The starting design is a 94-residue helical minibinder against bacterial elongation factor Ts.

Target: MIDKIKQLREQTGISIAECKKALEKTNGDMEKAMEALRERSRELVDKKAGAETKEGIIESYIHSNSKIGALVELNCQTDFVALNQDFRALAKDLAMQIAATEVENIDDLLAHPFIKDPSKTIQDLINESIAKLGENIKISKFVRFAI

Starting binder: QSEKERLRREVLSEMDAYLKRMGISDKKRAKIMKKIEKIVNKIEKSGEVPISVEKVVSFLMQEQVDELAEADEDTIELTAKMILEEAKEEAAAQ

Structure prediction before any mutation:
């Protein structure tokens, strides 16, 4: 039980209480519990979607050739999340993605496969972070330079 | 003892500040804080040291804090156990 709950929480970012409920509801079936938690994750994201994101960070990436660079503004609700290590790692991954791809706007970026794990879109990556960190997270704007 | 009192005081202070920043009502915040206190008490009773304030706070922030207000004793105990296990794993990795 505890090992299964730990695995579910690590993979979904969802609370212990919800992971426990999902396992109980599915009689310990991990695949069905994971599916239920993915649905729950969408509900949590939807609940957070209207929350204002007045905190955040600006993060940068300069490619090793010094000819491509990007900045991204990633916003969240509180300075507690803005200082969180997982949030800052997300911002760095987004800056790297922007530098690596020539997306034209935020919608194109969100729909793009994540270069480190192409099974996920950037939207999926952000939604996972919202569920894990418990705050709304939005990309406010970005810029890319190439020479 | 002084380290245990510091851990308890600082975790409760940080979580109370976090819940205020999230806009949670005073009444609901009081309920949540009672559950957090129970979790911290179980961590302290285990006698495992050191556990950082940052680790406990970061873990609790992930636990849909609105639902903590209604957490049962099994969930409280499980939460404390998982915090302790993560702290042990981090200590072993260093």
């Amino acid at each position: 039980m505890i090992d299964k709950i730990k695995q579910l929480r690590e993979q979904t970012g969802i609370s212990i209480a919800e992971c426990k409920k999902a396992l109980e509801k599915t009689n310990g079936d991990m695949e069905k519990a994971m599916e239920a938690l993915r649905e729950r994750s969408r509900e949590l994201v939807d609940k957070k979607a209207g929350a204002e994101t007045k905190e955040g960070i600006i993060e940068s990436y300069i490619h090793s050739n010094s000819k491509i660079g990007a900045l991204v503004e990633l916003n969240c609700q509180t300075d507690f999340v803005a200082l969180n290590q997982d949030f800052r790692a997300l911002a760095k991954d987004l800056a790297m993605q922007i530098a690596a791809t020539e997306v034209e706007n935020i919608d194109d970026l969100l729909a793009h496969p994540f270069i480190k794990d192409p099974s996920k879109t950037i939207q999926d990556l952000i939604n996972e972070s919202i569920a894990k960190l418990g705050e709304n997270i939005k990309i406010s704007k970005f810029v890319r330079f190439a020479i | 003892q002084s380290e245990k009192e510091r851990l308890r005081r600082e975790v409760l202070s940080e979580m109370d500040a976090y819940l205020k920043r999230m806009g949670i009502s005073d009444k609901k915040r009081a309920k949540i804080m009672k559950k957090i206190e129970k979790i911290v008490n179980k961590i302290e009773k285990s006698g495992e040291v050191p556990i950082s304030v940052e680790k406990v706070v970061s873990f609790l922030m992930q636990e849909q804090v609105d639902e903590l207000a209604e957490a049962d004793e099994d969930t409280i105990e499980l939460t404390a156990k998982m915090i302790l296990e993560e702290a042990k794993e981090e200590a072993a990795a260093q």

Binder helix 1 leans on target Phe80, helix 4 covers target Ile2, Ile5 and Ile16, and helix 3 reaches both patches. Salt bridges to target Lys6, Arg9 and Lys20 line the edge. All structures and binding effects described here are computed, not measured.

## Trial 1: E63Q and M82I

Binder Glu63 pairs with target Arg9, and Met82 rests on target Lys6 and Ile16. The predicted effect of E63Q with M82I is an improvement in binding, making this the baseline. Gln63 loses the salt bridge but keeps a hydrogen bond to the target's Ile16 backbone, while Ile82 also reaches target Ile2. Fuller hydrophobic packing may help, though neither mutation is isolated.

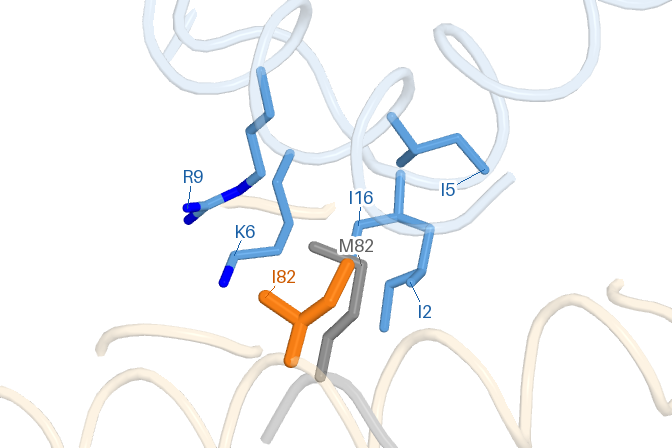
M82I near target Ile2, Lys6 and Ile16, with the old side chain gray, the new one orange and target residues blue. The close-ups each come from a single predicted structure, whose polar contacts are dashed; the text counts only contacts that most of the models share.

## Trial 2: E67T and E86Y

Binder Glu67 pairs with target Arg40 but sits near like-charged Glu18; binder Glu86 pairs with target Arg9. The variant's estimated affinity is close to that of the baseline, which stays. Both bridges go, but losing the repulsion and packing Tyr86 on target Lys6 may compensate.

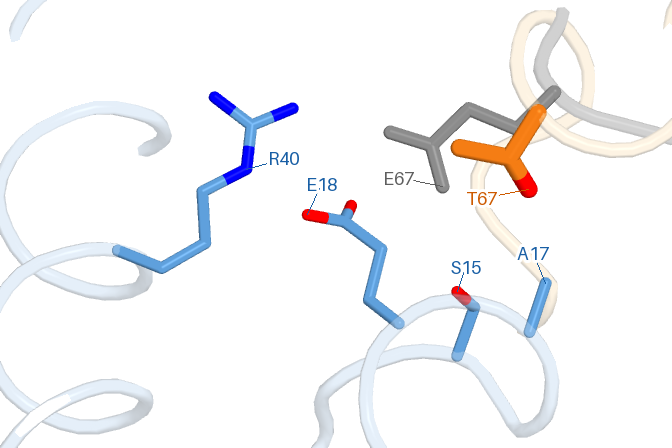
E67T near target Glu18 and Arg40.

## Trial 3: S58N and Q63L

Binder Ser58 hydrogen-bonds to target Asn84, and Gln63 to the target's Ile16 backbone. The pair is predicted to be strongly unfavorable and is dropped. Asn58 makes no steady contact. Leu63 packs on target Arg9 and Ile16 but cannot hydrogen-bond through its side chain, possibly leaving a backbone group unsatisfied.

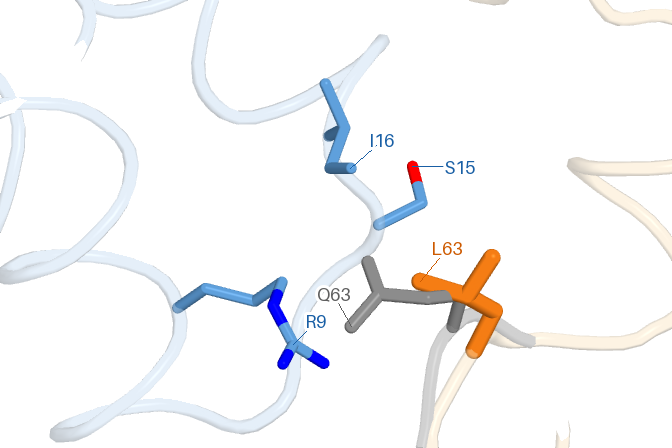
Q63L near target Arg9, Ser15 and Ile16.

## Trial 4: F59D and I82M

Binder Phe59 lies against target Arg9 and Ile16, and Ile82 against target Ile2, Lys6 and Ile16. Together these mutations would seem to leave predicted affinity lower, so the baseline stands. Asp59 only grazes Arg9, and Met82 trades Ile2 for target Ile5. A short carboxylate is probably a poor replacement for a ring covering hydrophobic surface.

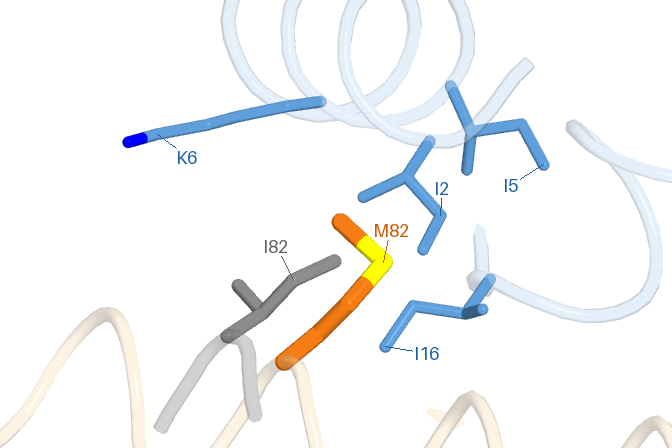
I82M among target Ile2, Ile5, Lys6 and Ile16.

## Trial 5: R21K

Binder Arg21 pairs with target Asp79 and touches Thr78 and Phe80. With R21K, modelled engagement of the target strengthens, and the mutation joins the baseline. Lysine keeps the salt bridge and the Phe80 contact. Its slimmer tip may fit more easily, but the contacts do not explain the gain.

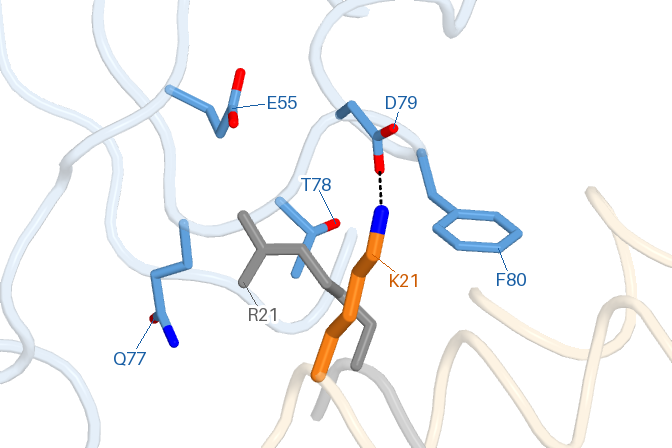
R21K near target Thr78, Asp79 and Phe80.

## Trial 6: D66R and I82N

Binder Asp66 brushes target Lys47, while Ile82 sits among target Ile2, Lys6 and Ile16. With D66R and I82N, the complex is predicted to form far less readily, and both are discarded. Arg66 approaches like-charged target Lys48, Asn82 retains only Ile16, and binder Phe59 loses its packing. Repulsion and a polar group on a greasy patch could both contribute.

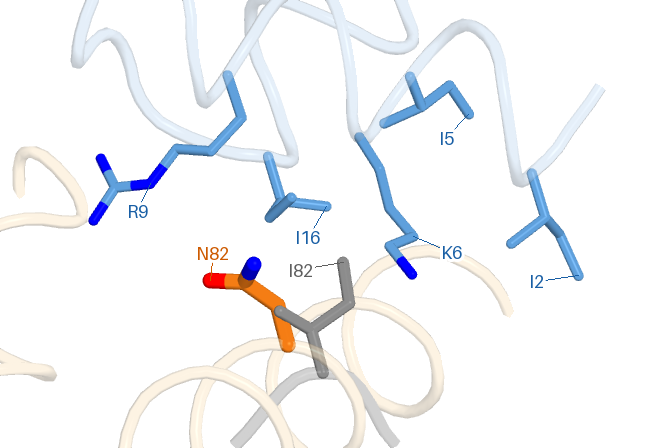
I82N near target Ile2, Lys6 and Ile16.

## Trial 7: E14I and S58T

Binder Glu14 barely reaches target Phe80, and Ser58 bonds to target Asn84. The computed effect on binding is a reduction, leaving the baseline unchanged. Ile14 gains packing on Phe80, but Thr58 loses the hydrogen bond. Two new β-branched residues may strain their helices.

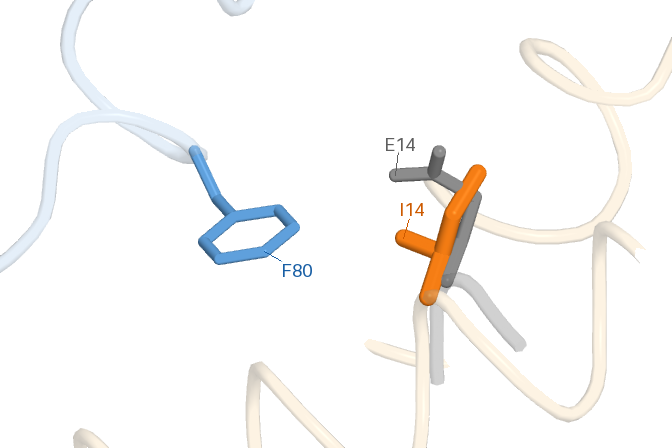
E14I beside target Phe80.

## Trial 8: Q64S and E67N

In the binder's loop, Gln64 rests on target Leu44 and Glu67 lies against target Glu18. Estimated affinity falls far below the baseline's, so neither mutation is kept. Asn67 gains hydrogen bonds to target Ser15 and Glu18, but Ser64 no longer reaches Leu44. That lost packing may outweigh the new bonds.

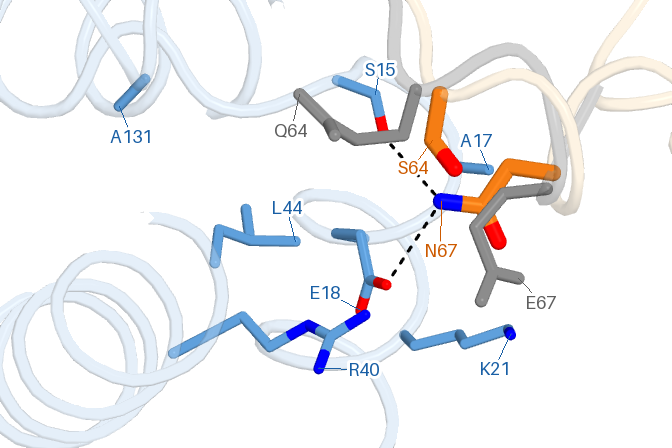
Q64S and E67N near target Ser15, Glu18 and Leu44.

## Trial 9: F59N and E67R

Binder Phe59 covers target Arg9 and Ile16, and Glu67 neighbors target Glu18. The prediction for this pair is strongly unfavorable, and the baseline holds. The variant cannot be placed reliably on the target, so its contacts are unknown. Losing the ring is a plausible cause, as in trial 4, but Arg67 may share responsibility.

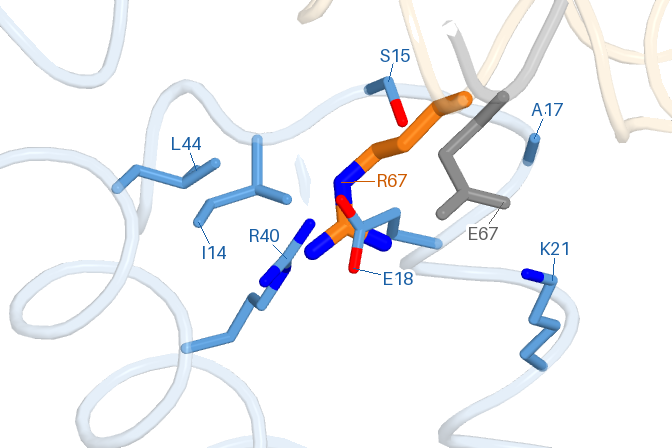
E67R near target Glu18 and Arg40, with the variant laid onto the earlier design's pose.

## Trial 10: M22K and Q64I

Binder Met22 touches target Thr78 and Glu135, and Gln64 touches target Leu44. These mutations appear to leave modelled affinity lower and are set aside. Lys22 bonds to the target's Gly134 backbone but gives up its packing and nears target Lys48. Ile64 keeps Leu44 and adds Ser15, though it lacks glutamine's polar tip. Either change could be costly.

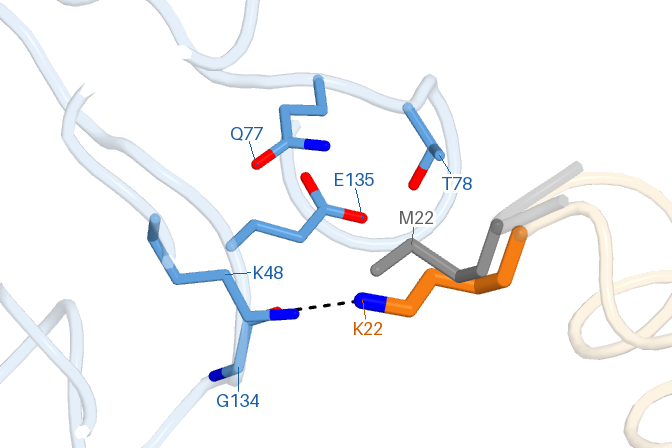
M22K near target Lys48, Gly134 and Glu135.

## Trial 11: S58N and A71D

Binder Ser58 bonds to target Asn84, while Ala71 has no lasting contact. Predicted engagement strengthens, and both mutations enter the baseline. Asn58 only skims Asn84, Asp71 skims target Ala17, and binder Val57 now meets target Phe80. These contacts explain little, but tolerance of Asn58 points toward Q63L as the liability in trial 3.

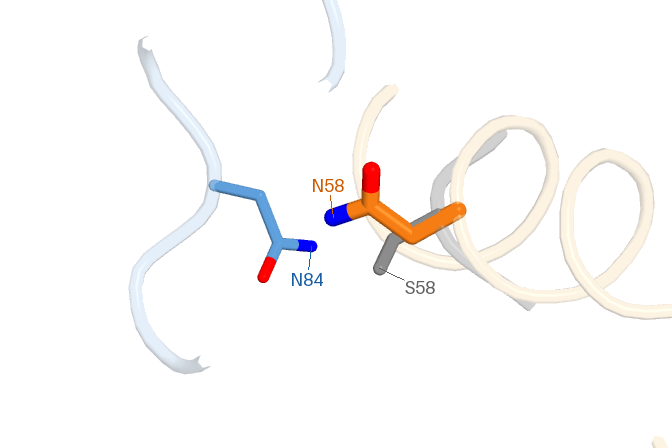
S58N beside target Asn84.

## Trial 12: L78E

Binder Leu78 packs against target Ile2 and Ile16. With L78E, the complex is expected to form less readily, so leucine stays. Glu78 gains a salt bridge to target Lys20 but leaves Ile16. The ion pair probably does not repay putting a charge against hydrophobic surface.

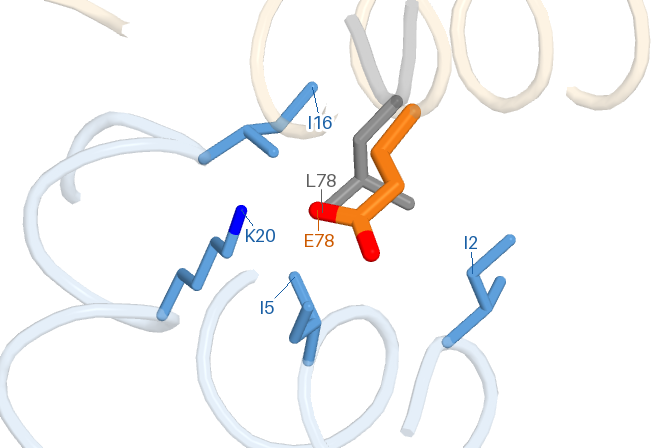
L78E near target Ile2, Ile16 and Lys20.

## Trial 13: M22R and E48K

Binder Met22 lies on target Gln77, Thr78 and Glu135; binder Glu48 has no steady partner. The predicted effect is improved binding, and the pair joins the baseline. Arg22 bonds to the target's Gly134 backbone and, unlike lysine earlier, keeps packing on Thr78 and Glu135. That may offset the nearby target Lys48. The binder's new Lys48 makes no steady contact, though an indirect contribution remains possible.

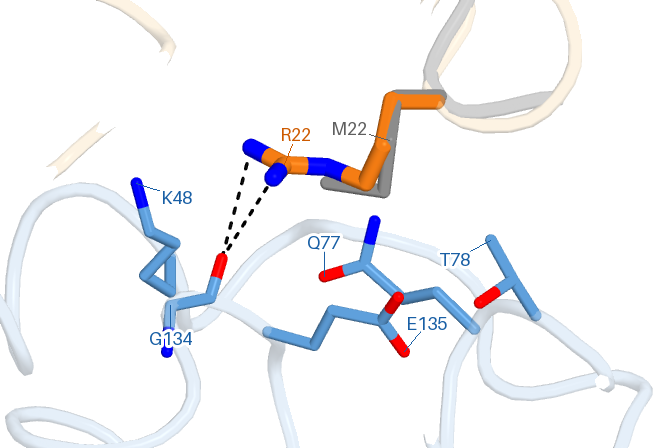
M22R near target Thr78, Gly134 and Glu135.

## Trial 14: E14Q

Binder Glu14 sits at the fringe of target Phe80. Estimated affinity with E14Q is close to that of the baseline, which is retained. Gln14 is equally peripheral, suggesting that the charge matters little here.

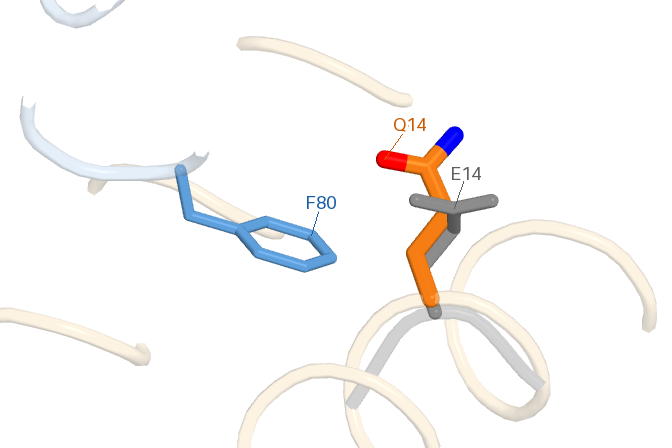
E14Q beside target Phe80.

## Trial 15: M61I and D74E

Binder Met61 packs on target Phe80, and Asp74 grazes target Lys20. The pair has essentially no predicted effect and is not adopted. Ile61 preserves the packing. Glu74 forms a salt bridge with Lys20 but approaches target Glu24, so attraction and repulsion may cancel.

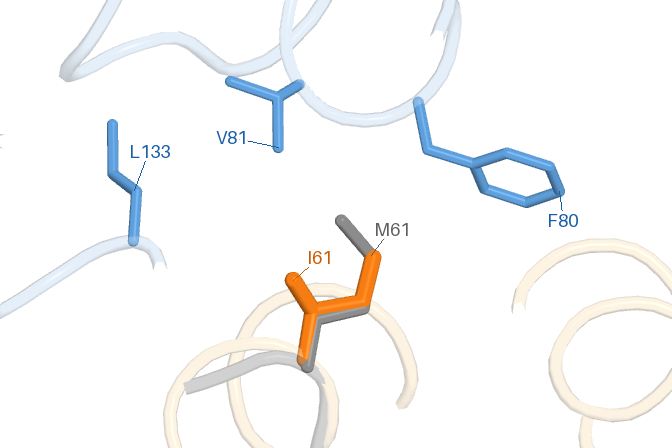
M61I near target Phe80, Val81 and Leu133.

## The final design

The best design comes from trial 13 and carries R21K, M22R, E48K, S58N, E63Q, A71D and M82I. It is predicted to bind far better than the start, with a confidently modelled interface.

Final binder: QSEKERLRREVLSEMDAYLKKRGISDKKRAKIMKKIEKIVNKIEKSGKVPISVEKVVNFLMQQQVDELAEDDEDTIELTAKIILEEAKEEAAAQ

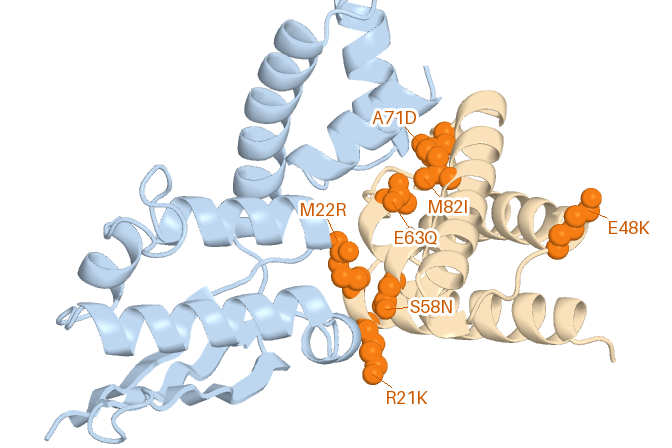
The final complex, with the target pale blue, the binder pale orange and side chains that differ from the start as orange spheres.

## What this target wants

The predictions favor hydrophobic cover for target Ile2, Ile5 and Ile16, supplied by binder Phe59, Leu78 and Ile82. Around target Phe80, the binder places Tyr18 and a nonpolar residue at 61, with Lys21 pairing with target Asp79 and Arg22 reaching the target's Gly134 backbone. Glutamine suits binder positions 63 and 64, combining packing with backbone hydrogen bonds. Acidic binder residues at 66, 72, 85, 86 and 89 complement the target's basic rim.

The predictions argue against polar replacements at binder 59, 78 and 82, leucine at 63, a short side chain at 64, and arginine at 66 or 67. Only the warning at 78 rests on a single mutation. Throughout, an extra salt bridge or hydrogen bond seems a poor trade for established packing.